# Designing a minibinder against a DUF4440 protein

The target was a DUF4440 domain-containing protein from the Telluria group of bacteria, and the binder was a 92-residue minibinder. All structures and binding outcomes described here were computed, not measured.

Target sequence: MKPTLLFYLCGALPLVAQAAPCLPIPELIARDSQYEEAMRVGDPAFLEKHLADDFVWVHNLVSSIDAKADLLARARKPASIPKARTTSEVKAHVLGDTVVLRGLSSVDTWNADGKTWRTNRYQFMRTYVNSGGECRLLSVQTMKVWTSEGGKVGGG

Starting binder: DVRLSADELREFLRIFRASRERFDNRDVRAFAREKLGPERAAAMTDSAIYSFFYEQIVKALASGSGSENGLSESDLSPEEQEGFDELEDLQF

Predicted structure:
Amino acid sequence: MKPTLLFYLCGALPLVAQAAPCLPIPELIARDSQYEEAMRVGDPAFLEKHLADDFVWVHNLVSSIDAKADLLARARKPASIPKARTTSEVKAHVLGDTVVLRGLSSVDTWNADGKTWRTNRYQFMRTYVNSGGECRLLSVQTMKVWTSEGGKVGGG
Amino acid sequence: DVRLSADELREFLRIFRASRERFDNRDVRAFAREKLGPERAAAMTDSAIYSFFYEQIVKALASGSGSENGLSESDLSPEEQEGFDELEDLQF
Repeated sequence: MKPTLLFYLCGALPLVAQAAPCLPIPELIARDSQYEEAMRVGDPAFLEKHLADDFVWVHNLVSSIDAKADLLARARKPASIPKARTTSEVKAHVLGDTVVLRGLSSVDTWNADGKTWRTNRYQFMRTYVNSGGECRLLSVQTMKVWTSEGGKVGGG
Repeated sequence: DVRLSADELREFLRIFRASRERFDNRDVRAFAREKLGPERAAAMTDSAIYSFFYEQIVKALASGSGSENGLSESDLSPEEQEGFDELEDLQF
């Protein structure tokens, strides 16, 4: 008697359980622009929802690290409101539902005369994650852009 | 509420600038302890200290050199200006 070999055909195709980005990329870039504006005007209600609880911001050169509480405190009592804060050259790097946005942030801050301003420009990496079903900003790293004239633009 | 003179704010900028070069904030902490008192300074994070002094300097600059505690940007030494630029970078 020959034993009959039974094949169990496992009908499990690899489940491509690829999570989509936590938001469609154009929507996430728009949300990131709202973050930029919230930082400009001091909007703690927006930041409370936007930032992950374990948010961290690593700053340029100095070992200065901000937590979520630091950004919320700053937003509640802004030292000043910049003239403008905009992003440019934004690119998305996607892995599953996680997205890293990188780009340039340009901040126009009023000079004391109230008529001219200076521009500070930073390269950034901003990591967005799915946290509790929401797309939240987990981490930021910034680096000051080196320019011989681009860090301060005075109009007289 | 603590009020800092223009000279004290300029001194902070020099201390802060030096702390950036040395990667050592002990003198910044000592200055904060002296000006804010040991209990308040101990309760503040480094970020809170930097933001507090940034706010004071921005307010002093907005007041201008015509006020008692105002600060003129043109009166800042190059070292003090660099300290302010670096302190401002921590806000953005």

The target site combined a loop running from His59 to Asp66, a helix bearing Asp70 and Arg74, a loop with Lys77, Ala79 and Pro82, and strands presenting Arg85, Val107, Arg118, Asn120, Tyr122 and Lys144. The binder met it mainly through helix 4, helix 5 and its final residue.

Each candidate added one mutation to the incumbent, the best design so far, which was initially the starting binder. A mutation was carried forward only if it improved the ranking.

## 1. L61I

L61I, in binder helix 4, was predicted to be harmless. Leucine only grazed target Ala112, as did isoleucine. Moving a hydrophobic branch probably mattered little at the edge of the interface.

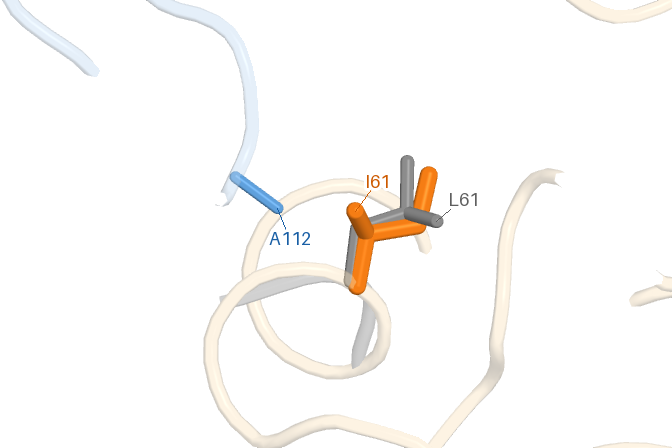
L61I beside target Ala112, with the old side chain gray, the new one orange and the target's residues blue. These views use one predicted model apiece and draw its polar contacts as dashes; the text follows the consensus of the predictions, so the two can differ.

## 2. S47R

S47R, also in helix 4, made the design far less likely to bind, by the model. Serine had hydrogen-bonded to target Asp66 and Arg74 and rested against Asp70. With arginine, the binder could not be placed reliably. Nearby aspartates might seem to invite a positive charge, but the long side chain may have lacked room, and target Arg74 could have repelled it.

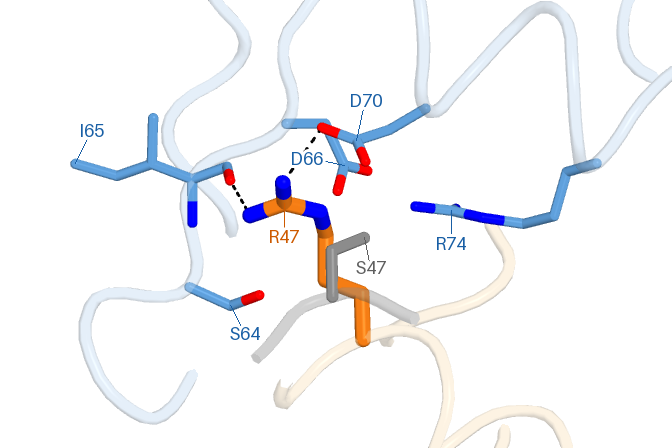
S47R with target Ser64, Ile65, Asp66, Asp70 and Arg74.

## 3. E73N

The binder loop mutation E73N left the ranking about level. Glutamate had formed a salt bridge with target Lys152, whereas neutral asparagine found no lasting partner. That bridge, near the target's C-terminus, apparently contributed little.

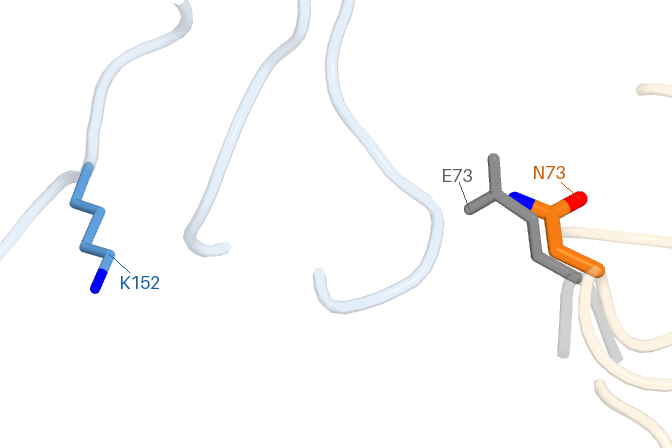
E73N with target Lys152.

## 4. L61D

L61D made no appreciable difference to predicted binding. Aspartate brushed target Ala112 as lightly as leucine had. Tolerance of both a hydrophobic and a charged replacement suggested that this helix 4 position was largely exposed to solvent.

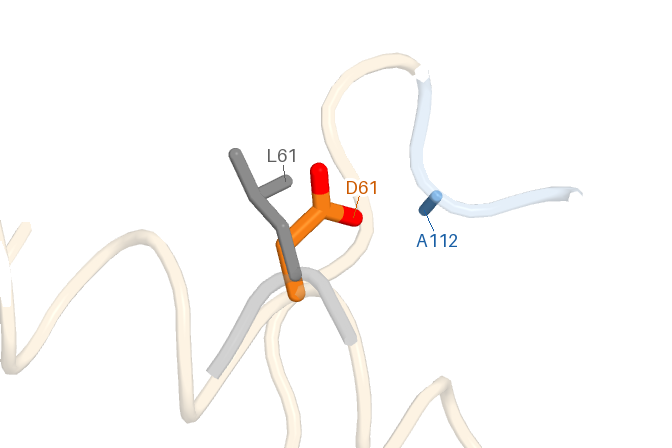
L61D with target Ala112.

## 5. L90K

With L90K in helix 5, the candidate ranked alongside the incumbent. Lysine lay against target His59 and Ser64, just as leucine had. Its hydrocarbon stem could plausibly supply similar packing while leaving the charged tip in water.

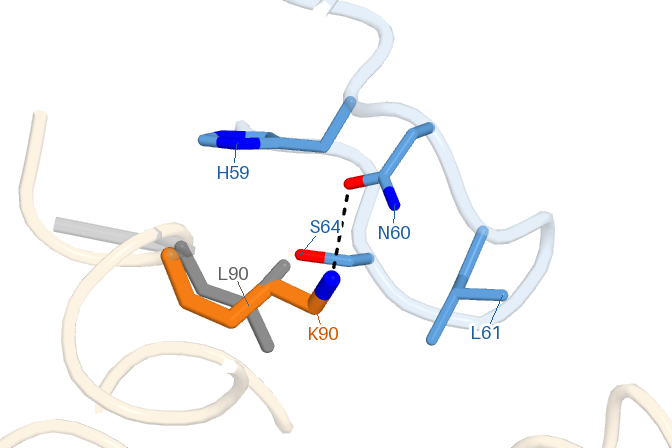
L90K with target His59, Asn60, Leu61 and Ser64.

## 6. R20D

R20D reversed a charge in helix 1 and was predicted to be neutral. Arginine had leaned on target Val62; aspartate touched both Leu61 and Val62 and hydrogen-bonded to the Val62 backbone. Elsewhere, binder Phe23 reached target Ser63, while binder Lys59 drew near the similarly charged target Lys77. Gains and repulsion may have cancelled, but a positive charge at position 20 seemed unnecessary.

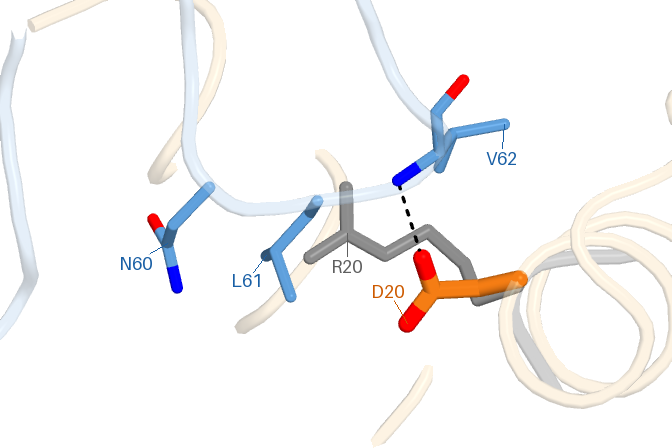
R20D with target Asn60, Leu61 and Val62.

## 7. Y54V

Y54V, in helix 4, was predicted to diminish binding. Both residues contacted target Ala79, but valine offers less surface than an aromatic ring and favors helices less, either of which could have been costly. Binder Glu88 also lost its hydrogen bond to target Asn120, although binder Gln91 gained packing against target Arg74. Tyrosine was retained.

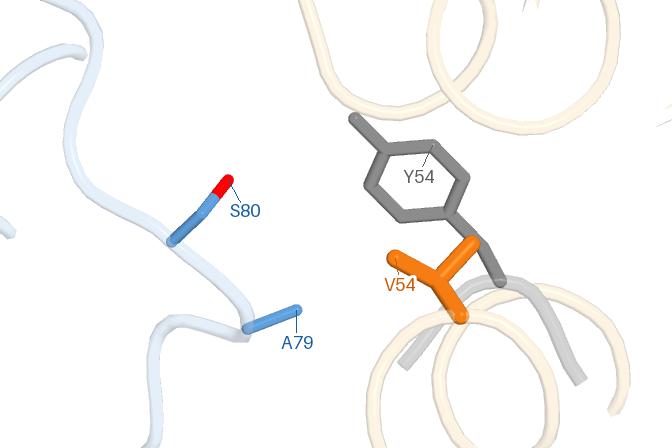
Y54V with target Ala79 and Ser80.

## 8. S47A

The model judged S47A harmless. Alanine stayed against target Asp70 but gave up serine's hydrogen bonds to Asp66 and Arg74, and binder Lys59 again approached target Lys77. Read alongside the arginine result, this suggested that small size mattered more here than the hydroxyl group.

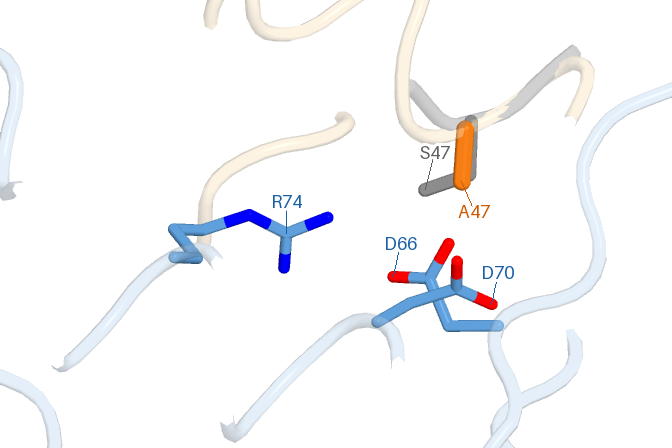
S47A with target Asp66, Asp70 and Arg74.

## 9. F92M

F92M, at the binder's C-terminus, ranked about the same as the incumbent. Methionine preserved phenylalanine's packing against target Val107 and Tyr122 and the backbone hydrogen bond to Arg85, losing only Pro82. A flexible hydrophobic side chain could apparently stand in for the ring.

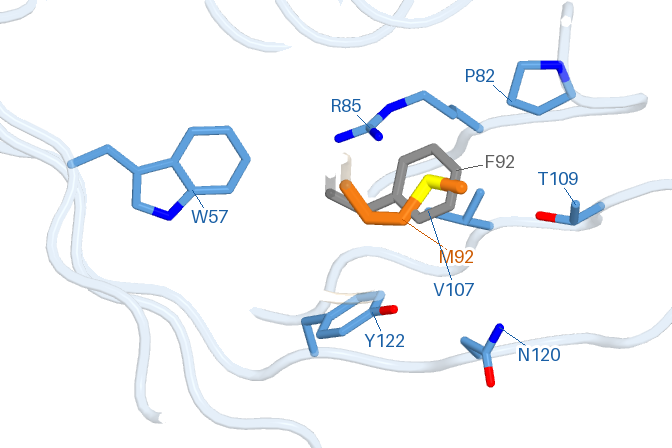
F92M with target Trp57, Pro82, Arg85, Val107, Thr109, Asn120 and Tyr122.

## 10. S47F

S47F was far inferior by the score. Phenylalanine pressed against target Asp66, Asp70 and Arg74 without serine's hydrogen bonds, while binder Gln91 gained a backbone hydrogen bond to Arg74. Since alanine had shed the same serine bonds without penalty, bulk was the likelier problem. Both large replacements had fared badly in this charged and probably cramped spot.

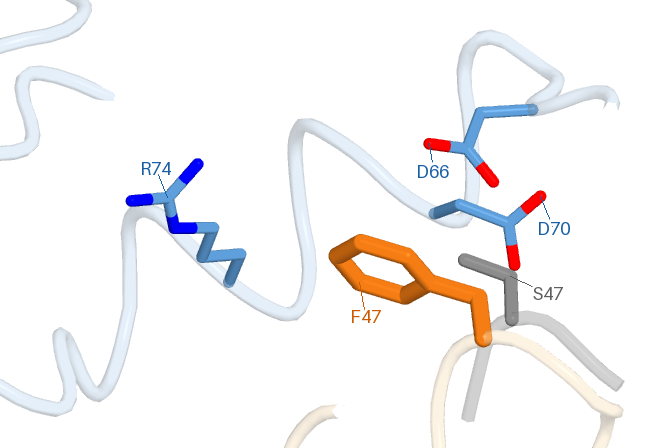
S47F with target Asp66, Asp70 and Arg74.

## 11. E55D

Shortening a helix 4 acid with E55D left predicted binding essentially unchanged. Aspartate kept the contact with target Ala79 but lost glutamate's salt bridge to Lys77. Exposed ion pairs compete with water, which may explain why this one was dispensable.

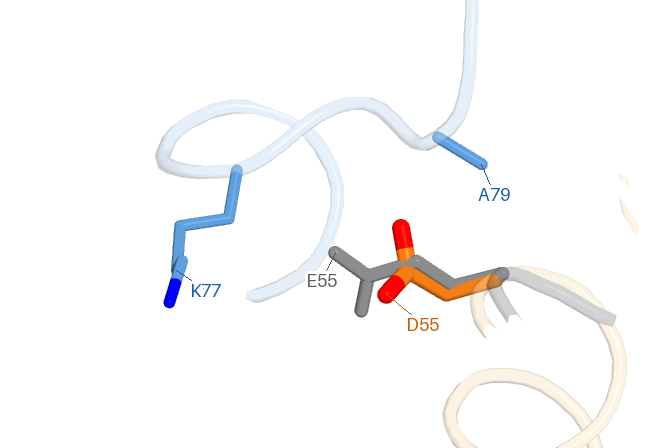
E55D with target Lys77 and Ala79.

## 12. E55K

E55K ranked neither higher nor lower. In place of the salt bridge, lysine hydrogen-bonded to the backbone of target Lys77 and lay along Lys77 and Ala79. Binder Arg20 also gained a hydrogen bond to the target Val62 backbone. Position 55 thus accepted either charge, perhaps because the Ala79 contact survived in every variant.

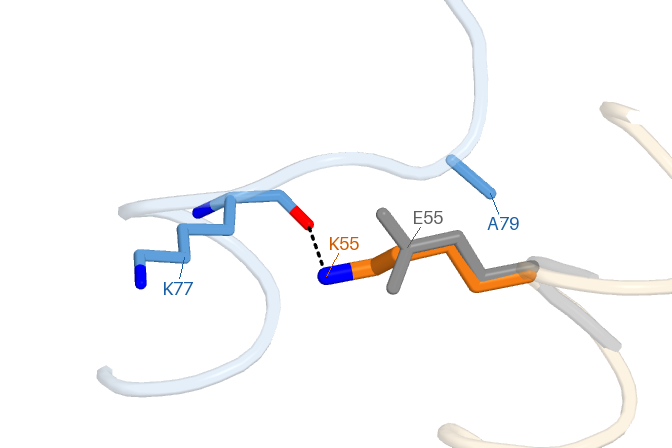
E55K with target Lys77 and Ala79.

## 13. L90H

L90H was predicted to be neither helpful nor harmful. Histidine kept leucine's packing against target His59 and made hydrogen bonds to Ser64 and Arg74. These brought no evident gain, possibly because they merely replaced bonds to water.

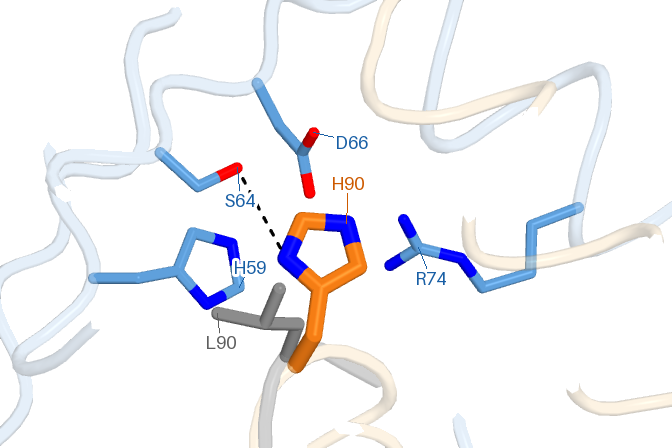
L90H with target His59, Ser64, Asp66 and Arg74.

## 14. S51D

S51D, in helix 4, was predicted to boost binding, and this candidate became the incumbent. Serine had hydrogen-bonded to target Arg74; aspartate packed against it and formed a salt bridge. A carboxylate complements arginine's guanidinium group in both charge and geometry, which probably explained the gain. Binder Ser47 gave up its own hydrogen bond to Arg74, and binder Phe23 settled against target Ser63.

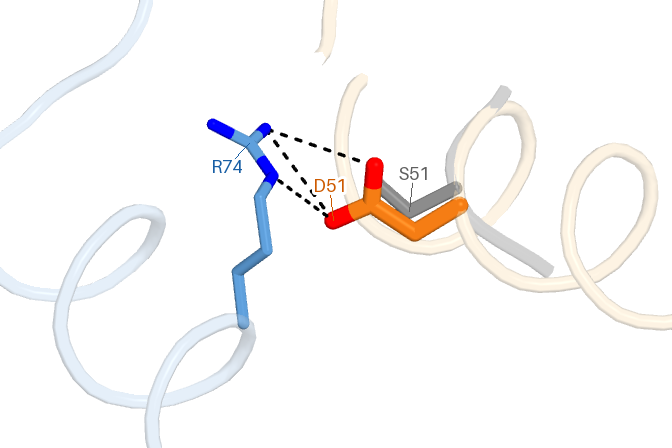
S51D with target Arg74.

## 15. D89E

Added to the Asp51 incumbent, D89E in helix 5 ranked lower and was dropped. Aspartate had hydrogen-bonded to target Tyr122 and formed a salt bridge with Lys144. Glutamate still touched both but made neither bond, so its extra methylene probably misplaced the carboxylate. Binder Phe23 also shifted from target Ser63 to Val62.

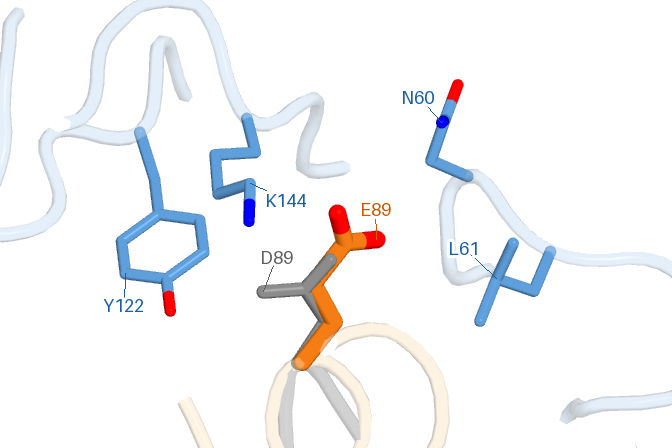
D89E with target Asn60, Leu61, Tyr122 and Lys144.

## 16. Q91L

Q91L, also in helix 5, was predicted to be harmful and was discarded. In the incumbent, glutamine only skimmed target Met39, Trp57, Arg74 and Arg85. Leucine packed against Arg74, but binder Leu90 lost contact with target Ser64, and binder Phe92 lost its backbone hydrogen bond to target Arg85. The new hydrophobic contact may have pulled the binder's tail out of position.

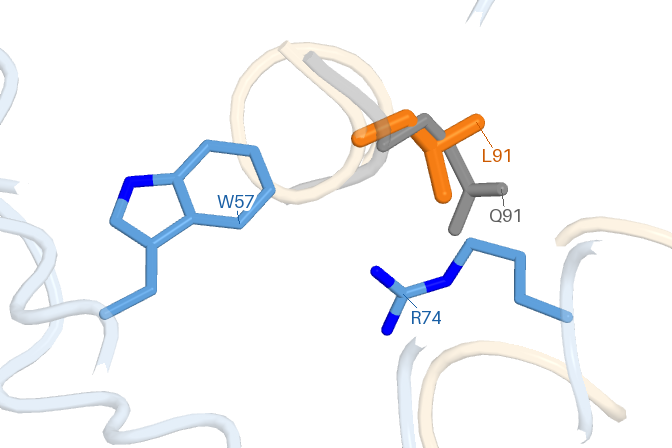
Q91L with target Trp57 and Arg74.

## 17. R20V

R20V made the design more likely to bind, by the model, and was kept alongside Asp51. Arginine had rested on target Val62, whereas valine packed against target Leu61. Binder Phe23 gained contacts with target Leu61 and Val62, and binder Asp46 met target Ser64 as binder Leu90 left it. A compact nonpolar residue may have let helix 1 nestle against this hydrophobic loop. Shortening alone had not helped with aspartate, although that was tested before S51D.

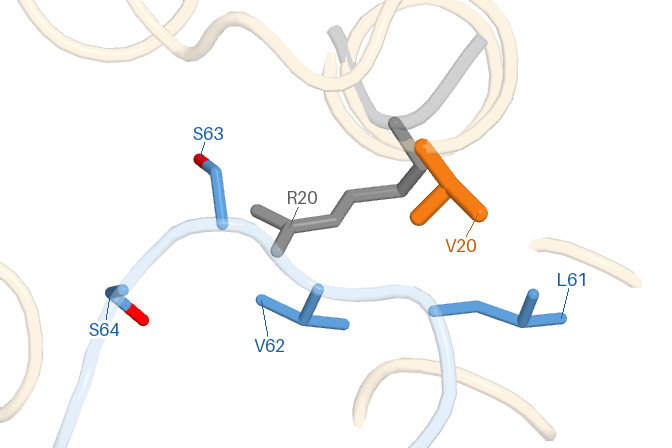
R20V with target Leu61, Val62, Ser63 and Ser64.

## The final design

The best design carried S51D and R20V. It ranked far higher than the starting binder, and its interface was predicted with confidence.

Final binder: DVRLSADELREFLRIFRASVERFDNRDVRAFAREKLGPERAAAMTDSAIYDFFYEQIVKALASGSGSENGLSESDLSPEEQEGFDELEDLQF

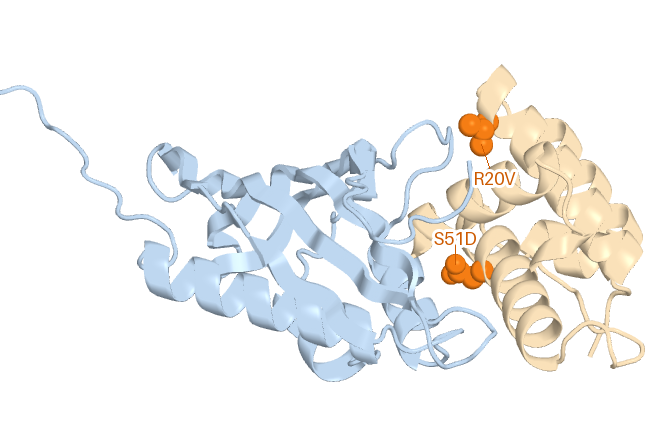
The whole final complex, with the target pale blue, the binder pale orange and the side chains that differ from the start as orange spheres.

## What the predictions favor

Along helix 4, the predictions favored aspartate at binder position 51 to pair with target Arg74, and tyrosine over valine at 54 against target Ala79. Position 47, beside target Asp66 and Asp70, called for a small residue such as serine or alanine.

At the target's strands, binder position 89 did best as aspartate, bonding to Tyr122 and Lys144. Binder Glu88 engaged target Arg118 and Asn120 but was never varied. Position 92 accepted phenylalanine or methionine against target Val107 and Tyr122, and glutamine was preferred to leucine at 91.

The target's Leu61–Val62 loop favored nonpolar company, supplied by binder Val20 and the unmutated Phe23. Binder positions 55, 61, 73 and 90 tolerated every replacement tried.

The predictions argued against bulk at 47, a longer acid at 89, valine in place of the ring at 54, and changes that unseat the binder's C-terminal residues.